# A nanobody against CipC-like antibiotic response protein

The target, CipC-like antibiotic response protein: MFGWDDAQQSHQEVYGQGGYDNQAKFSHELIGGAAAFEGMKLFEDRQRSEGKPVSHQFAKELLAGFVGGEVDKLAETKGMDAWDAEQAKRKGKQQAENMYDQHYDGMDQYNPNQRDQPNFNY

The starting nanobody, numbered sequentially along its chain: EVQLVESGGGLVQPGGSLRLSCAASGRYFDIFSMGWFRQAPGKGRELVASISRGGRRTYYPDSVEGRFTISRDNAKRMVYLQMNSLRAEDTAVYYCAALTGGVSVDEALYWGQGTQVTVSS

Here is the predicted structure of the unmutated complex.
């Protein structure tokens, strides 16, 4: 299943040098992975500014909202129809959940005071 | 969590208009896409409008395209559905829902209690 390395690669291709300026056809995995990476970053920024623990279930619901919002932004710039955007959202949400599970393995809940955020620098 | 309360339903004649409102509470309204669904007697819930978290993307199925308009006000935590040129087949309970960005019922995380819209001559 897709993880952090795949999301980072997708993010670089969509937001990084060359890829962002290219109007070439997208795949749902590419858009979803880029959105998963960016959505995770936005989720962490928001939740760590609040500093309060939340359940894993609620954390994942919030994460899905951020990822879906990022897919919507990409869909607007790439001219994706509703079906393509929905497929990318499904892929991105699953990938973000895998990334979440990999980073927060072993914790009873999302607690920003007990584990550092993932490394988003590449 | 997000809590949602719909209002504005009622009885209206064919060709008439109604505006539905959805008041949201909770800290995370701004991160979710929002949608209006409807459920006619004996049928499943179906999407009639959705709007992205920033309000820039909307979606309508063909059955309501051109007649219904969804909007949101994130500062007031409100979602609206303007319904024009109403028809008998628009009779249903209308539900506000918070979505993870999709356009299907499976994407809805939180639902309101619903408001009845009846279109009858």
């Amino acid at each position: 299943m897709f993880g952090w390395d795949d999301a980072q690669q997708s993010h670089q291709e969509v937001y990084g040098q060359g890829g962002y300026d290219n109007q070439a056809k997208f795949s749902h995995e590419l858009i979803g992975g880029a959105a998963a990476f960016e959505g995770m970053k936005l989720f962490e920024d928001r939740q760590r500014s609040e500093g309060k623990p939340v359940s894993h279930q609620f954390a994942k619901e919030l994460l899905a909202g951020f990822v879906g919002g990022e897919v919507d932004k990409l869909a607007e710039t790439k001219g994706m129809d509703a079906w393509d955007a929905e497929q990318a959202k499904r892929k991105g949400k699953q990938q973000a959940e895998n990334m979440y599970d990999q980073h927060y393995d072993g914790m009873d809940q999302y607690n920003p005071n007990q584990r550092d955020q993932p490394n988003f620098n590449y | 969590e997000v809590q949602l309360v719909e209002s504005g339903g009622g009885l209206v004649q064919p060709g008439g208009s109604l505006r539905l409102s959805c008041a949201a509470s909770g800290r995370y309204f701004d991160i979710f896409s929002m949608g209006w669904f409807r459920q006619a007697p004996g049928k499943g819930r179906e999407l009639v409008a959705s709007i992205s978290r920033g309000g820039r993307r909307t979606y309508y199925p063909d059955s309501v395209e051109g007649r219904f308009t969804i909007s949101r006000d994130n500062a007031k935590r409100m979602v609206y559905l303007q319904m024009n040129s109403l028809r008998a087949e628009d009779t249903a309970v209308y539900y506000c829902a918070a979505l993870t960005g999709g356009v299907s019922v499976d994407e809805a995380l939180y639902w309101g209690q619903g408001t009845q819209v009846t279109v009858s001559s």

All structures and outcomes here are computed by a structural model, so they are plausible but unconfirmed by measurement.

## Across the binding loops

The binder's Arg56 forms a salt bridge with target Glu76, and its Leu109 rests against target Glu61. Is R56P with L109F a good or bad idea?

Bad; predicted binding drops. Phe109 keeps the Glu61 contact, but Pro56 has no steady partner. The lost bridge may be responsible, though neither replacement is tested alone.

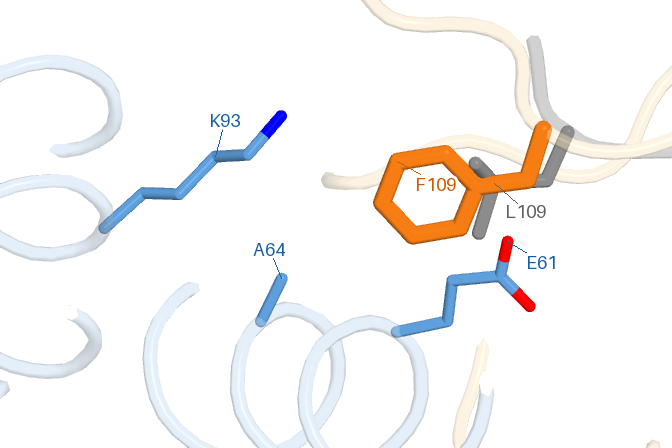
L109F near target Glu61, Ala64 and Lys93, with the old side chain gray, the new one orange and target residues blue. In every panel, a dashed line is a polar contact in that particular model; the text follows the consensus of the predictions, so the two can differ.

Binder Asp30 pairs with target Arg46, Phe32 lies against target Glu61, Leu62 and Gly65, and Gly102 grazes target Lys89. Is binding better after D30E, F32N and G102V?

No, it is predicted to be far worse. The variant cannot be placed reliably, so contacts offer no explanation. Trading an aromatic ring for a small polar group is one possible cost.

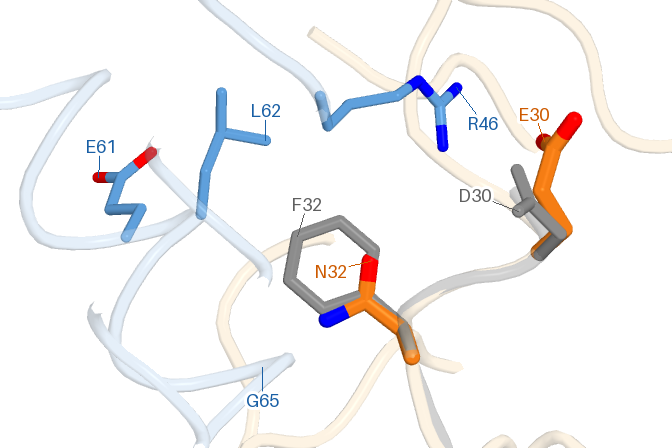
F32N and D30E laid onto the parent's pose, near target Arg46, Glu61, Leu62 and Gly65.

Binder Val103 only brushes target Glu86. Does V103Y hurt binding?

No, it is essentially neutral in the model. Tyr103 meets Glu86 more fully, while binder Phe32 loses target Glu61, perhaps offsetting the gain. The starting design remains the parent sequence.

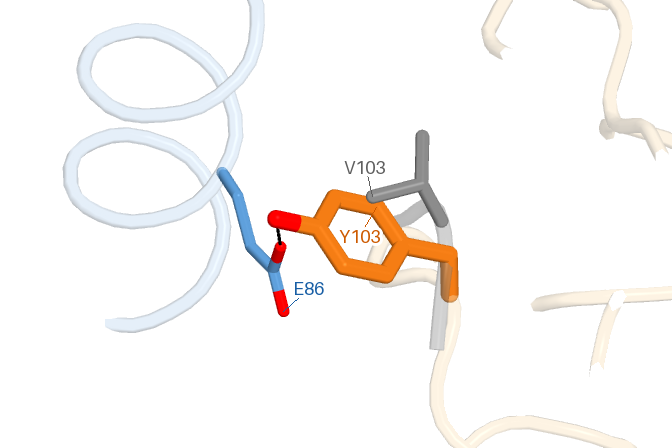
V103Y beside target Glu86.

## Around CDR1 and CDR2

Binder Tyr28 nestles among target Arg46, Gln47, Phe58 and Leu62, hydrogen bonding to Gln47 and Glu50. Binder Asp30 bridges to that same arginine. What do Y28W and D30S do to affinity?

They lower predicted affinity sharply. Trp28 merely grazes Leu62, Ser30 has no lasting contact, and binder Arg57 loses its salt bridge to target Asp72. Tryptophan may fit poorly and lacks tyrosine's hydroxyl, while serine lacks aspartate's charge.

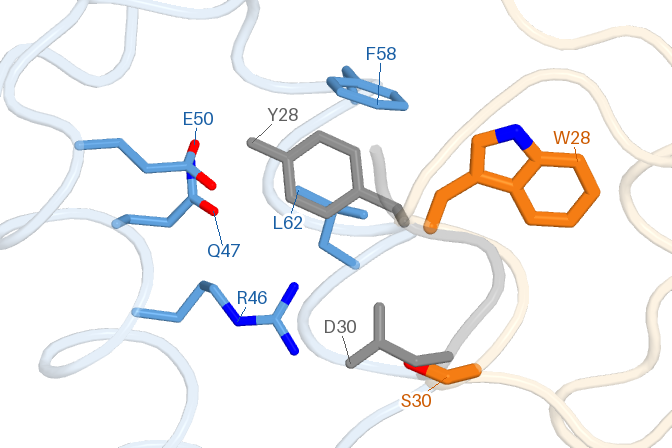
Y28W and D30S near target Arg46, Gln47, Glu50, Phe58 and Leu62.

Binder Ile31 sits against target Leu62 and Phe66. Is I31V a good or bad idea?

Good; predicted affinity rises. Val31 keeps both contacts and adds target Gly65, suggesting that the shorter hydrophobic side chain settles closer to the helix. I31V joins the parent sequence.

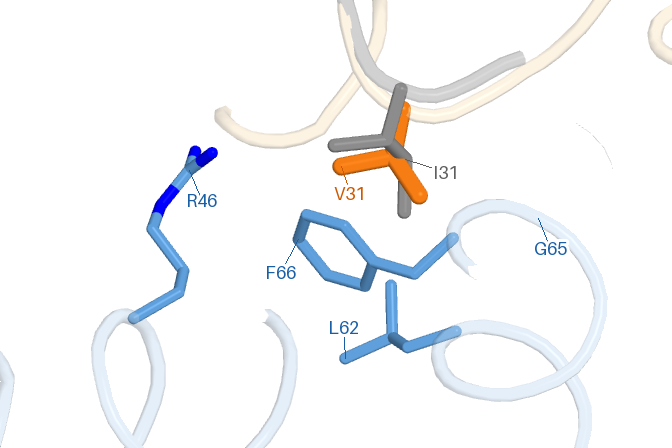
I31V near target Arg46, Leu62, Gly65 and Phe66.

Binder Ser33 skims target Asp72, Arg53 lies over target Phe66 and Gly69, and Arg56 pairs with target Glu76. Is binding better after S33N, R53Y and R56T?

No, modelled binding is much worse, with no dependable bound arrangement. Removing two positive charges near an acidic stretch could matter, but the three effects cannot be separated.

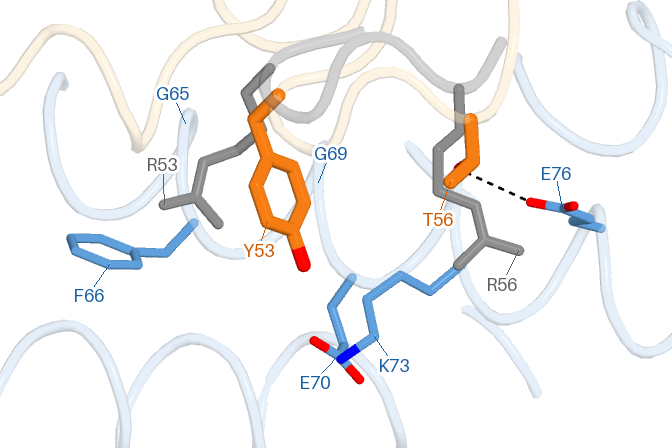
R53Y and R56T near target Phe66, Gly69 and Glu76.

The binder's Asp30, Ser33 and Leu109 meet the target's Arg46, Asp72 and Glu61, respectively. Do D30A, S33N and L109Y hurt binding?

Yes, predicted binding suffers badly, and the binder's position becomes uncertain. Alanine cannot keep the Arg46 salt bridge, and S33N also appears in the previous variant. Both are suspects, but neither is isolated.

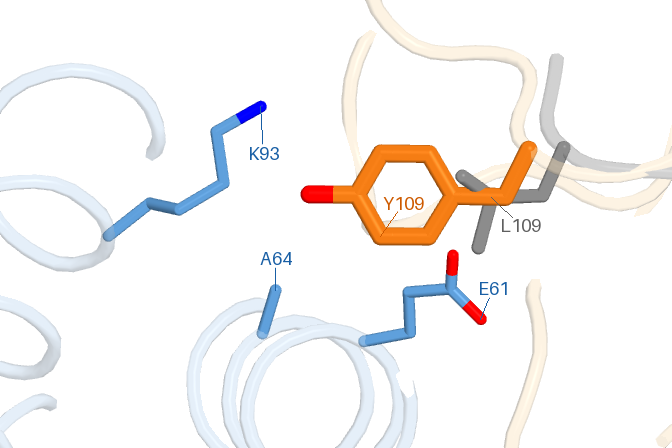
L109Y near target Glu61, Ala64 and Lys93.

Binder Tyr28 hydrogen bonds to target Gln47 and Glu50, Phe32 leans on target Glu61 and Leu62, and Ser52 touches target Asp72. What do Y28P, F32Y and S52R do to affinity?

They greatly lower computed affinity, and no trustworthy complex emerges. Proline cannot supply tyrosine's aromatic surface or hydroxyl, and arginine may crowd the space at position 52, though the cause remains unresolved.

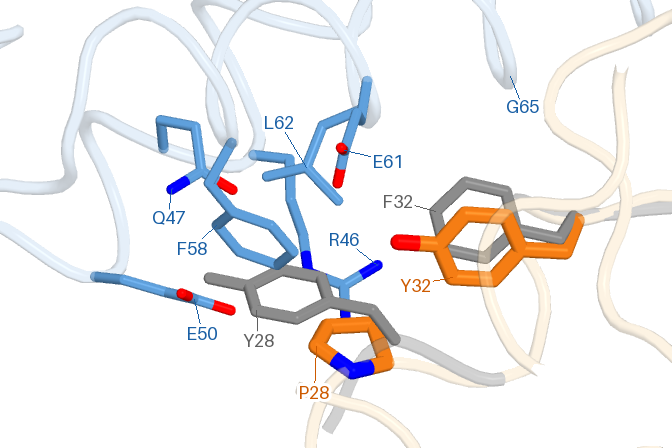
Y28P and F32Y laid onto the parent's pose, near target Gln47, Glu50, Phe58, Glu61 and Leu62.

Binder Arg53 covers target Phe66 and Gly69, while Val103 just reaches target Glu86. Is R53N with V103Y a good or bad idea?

Good; affinity is predicted to rise. Asn53 only skims target Gly65 and Gly69, while Tyr103 lies against target Ala82 and Glu86. Because V103Y alone is neutral in the starting design, the gain probably involves R53N or the combination. Both enter the parent sequence.

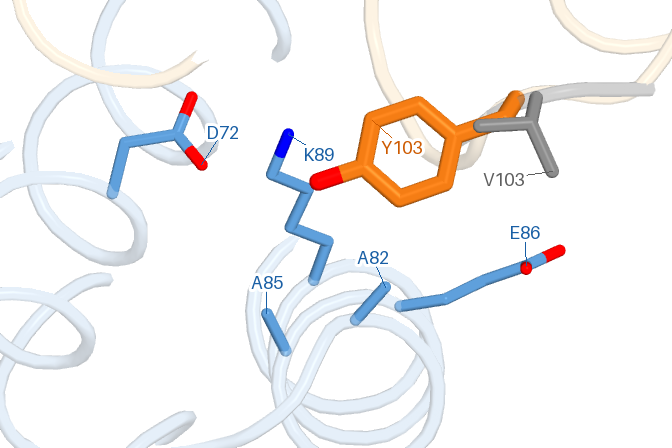
V103Y near target Ala82, Ala85, Glu86 and Lys89.

## Around CDR3

Binder Thr100 rests on target Ala64, and Glu107 forms salt bridges with target Arg90 and Lys93. Is binding better after T100S and E107D?

Not better; the prediction is about the same. Ser100 makes only light contact, and Asp107 loses both bridges and sits near the negative target Glu86. Binder Gly101 loses its backbone hydrogen bond, while Tyr103 trades its packing for hydrogen bonds to target Asp72 and Lys89, which may compensate. The parent sequence stays.

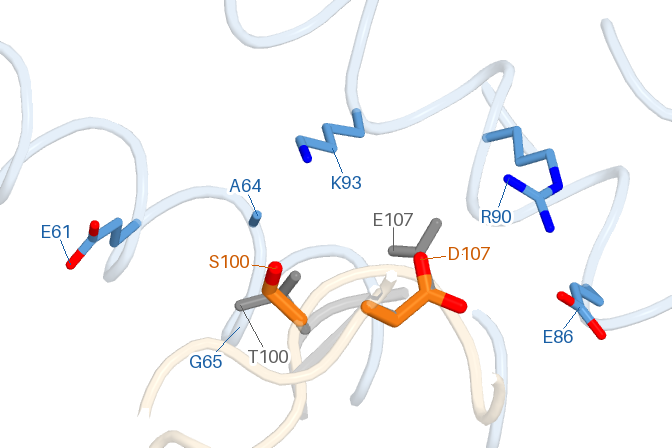
T100S and E107D near target Ala64, Glu86, Arg90 and Lys93.

With binder Glu107 still bridging to target Arg90 and Lys93, does E107D alone hurt binding?

No, it is predicted to be essentially neutral, and is not adopted here. The shorter Asp107 keeps the Arg90 bridge, loses Lys93 and lies near target Glu86. The Lys93 bridge therefore seems dispensable.

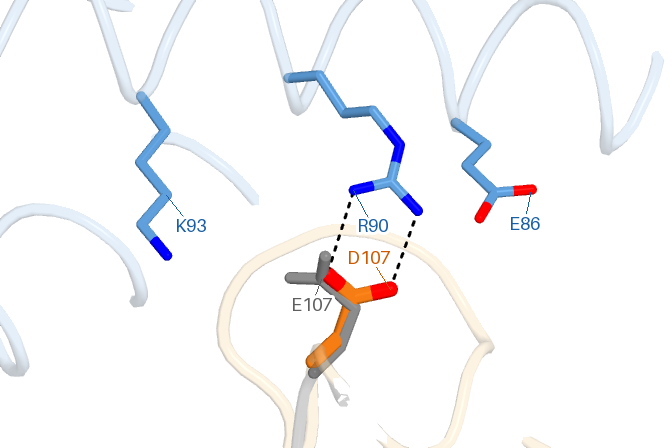
E107D near target Glu86, Arg90 and Lys93.

The backbone of binder Gly101 hydrogen bonds to target Lys89, and Ser104 lightly touches target Glu86 and Arg90. What do G101R and S104A do to affinity?

They lower it steeply in the model. Arg101 gains a salt bridge to target Glu97, but the Lys89 bond disappears, and binder Phe32, Tyr59 and Thr100 lose target Glu61, Ala82 and Ala64, respectively. A long side chain in place of glycine may displace the loop, although S104A could contribute.

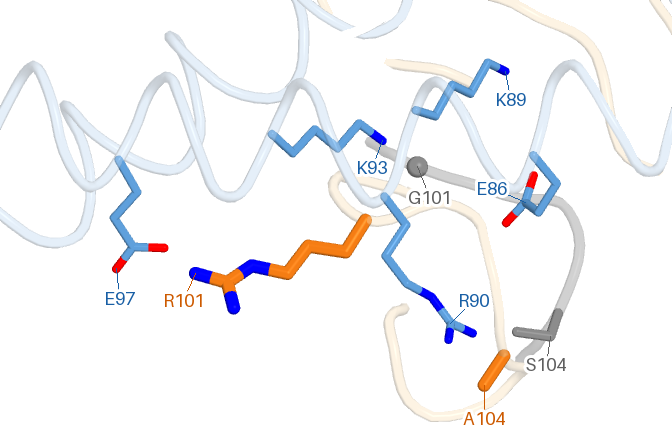
G101R and S104A near target Glu86, Lys89, Arg90 and Glu97.

Binder Val31 now contacts target Gly65 and Phe66, and Thr100 contacts target Ala64. Is V31I with T100I a good or bad idea?

Bad; expected binding drops. Ile31 keeps the same partners and Ile100 adds target Lys93, so the contacts do not explain the decline. Undoing the helpful I31V plausibly contributes.

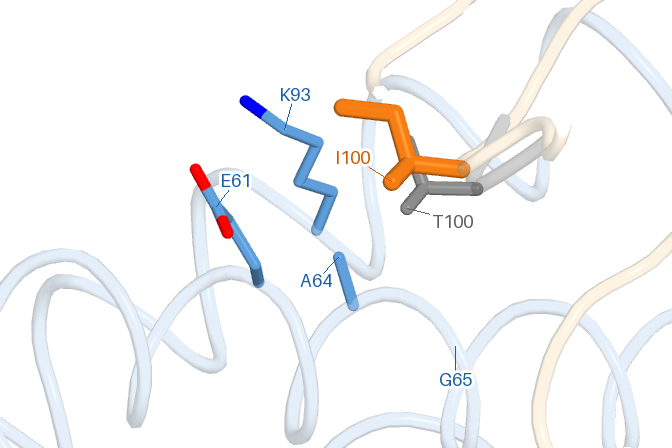
T100I near target Glu61, Ala64, Gly65 and Lys93.

Binder Arg27 makes a backbone hydrogen bond to target Arg46 and a salt bridge to Glu50, close to the target's positive Lys52. Binder Arg56 pairs with target Glu76, and Thr100 touches target Ala64. Is binding better after R27F, R56K and T100P?

Not better; computed binding holds steady. Phe27 grazes target Leu62, Lys56 touches Glu76 without a salt bridge, and Pro100 keeps Ala64. Binder Tyr28 loses target Glu50 but gains Phe66, while binder Val2 and Ser33 reach target Phe58 and Asp72, respectively. Gains may balance losses, and the parent sequence is unchanged.

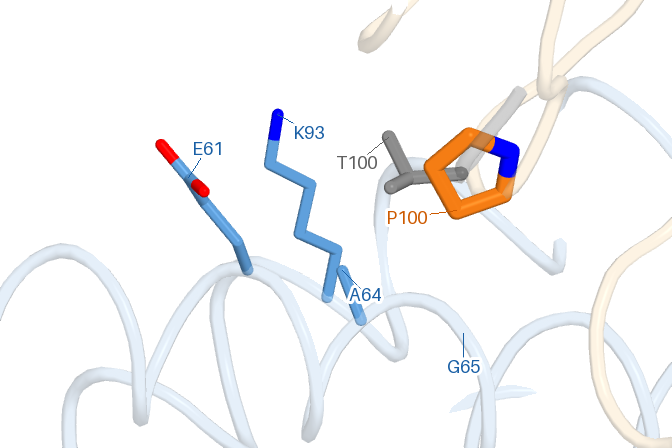
T100P near target Glu61, Ala64, Gly65 and Lys93.

Binder Leu99 has no steady target partner, Thr100 sits on target Ala64, and Glu107 pairs with target Arg90 and Lys93. Do L99G, T100S and E107D hurt binding?

No, they are predicted to help. Gly99 brushes target Gly65, Ser100 keeps Ala64, Asp107 keeps the Arg90 bridge, and binder Tyr103 adds a backbone hydrogen bond to target Glu86. The other two replacements together are neutral on this parent sequence, so L99G appears decisive in their company, perhaps by letting the loop settle. All three are kept.

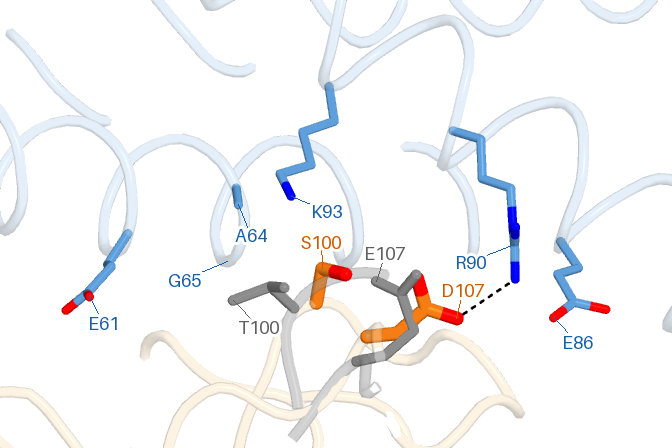
T100S and E107D near target Ala64, Gly65, Glu86 and Arg90.

## The whole interface

The best design carries I31V, R53N, L99G, T100S, V103Y and E107D. Its interface is modelled with confidence, and it is predicted to bind far better than the start.

Its sequence: EVQLVESGGGLVQPGGSLRLSCAASGRYFDVFSMGWFRQAPGKGRELVASISNGGRRTYYPDSVEGRFTISRDNAKRMVYLQMNSLRAEDTAVYYCAAGSGGYSVDDALYWGQGTQVTVSS

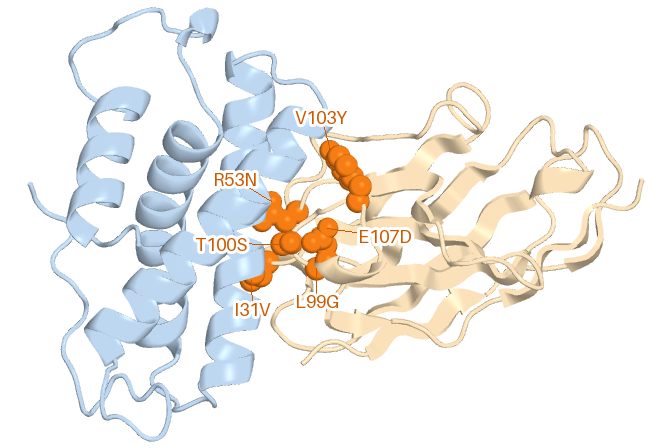
The final complex, with the target pale blue, the binder pale orange and side chains that differ from the start as orange spheres.

In CDR1, the predictions favor Tyr28 for packing and hydrogen bonds around target Gln47 and Glu50, and acidic Asp30 opposite target Arg46. Compact Val31 and aromatic Phe32 cover the target's Leu62, Gly65 and Phe66 patch. In CDR2, they favor positive Arg56 and Arg57 facing target Glu76 and Asp72, while position 53 can be a smaller, neutral asparagine.

In CDR3, the favored design has glycine at 99 and 101, Tyr103 against target Ala82 and Glu86, and either acidic residue at 107 for target Arg90. Position 100 appears to tolerate threonine, serine or proline.

The predictions argue against disturbing binder Tyr28, Asp30, Phe32 or Ser33, removing the charge at 56, or adding bulk at 101. Each of these cautions rests on variants with several replacements, so the individual costs remain uncertain.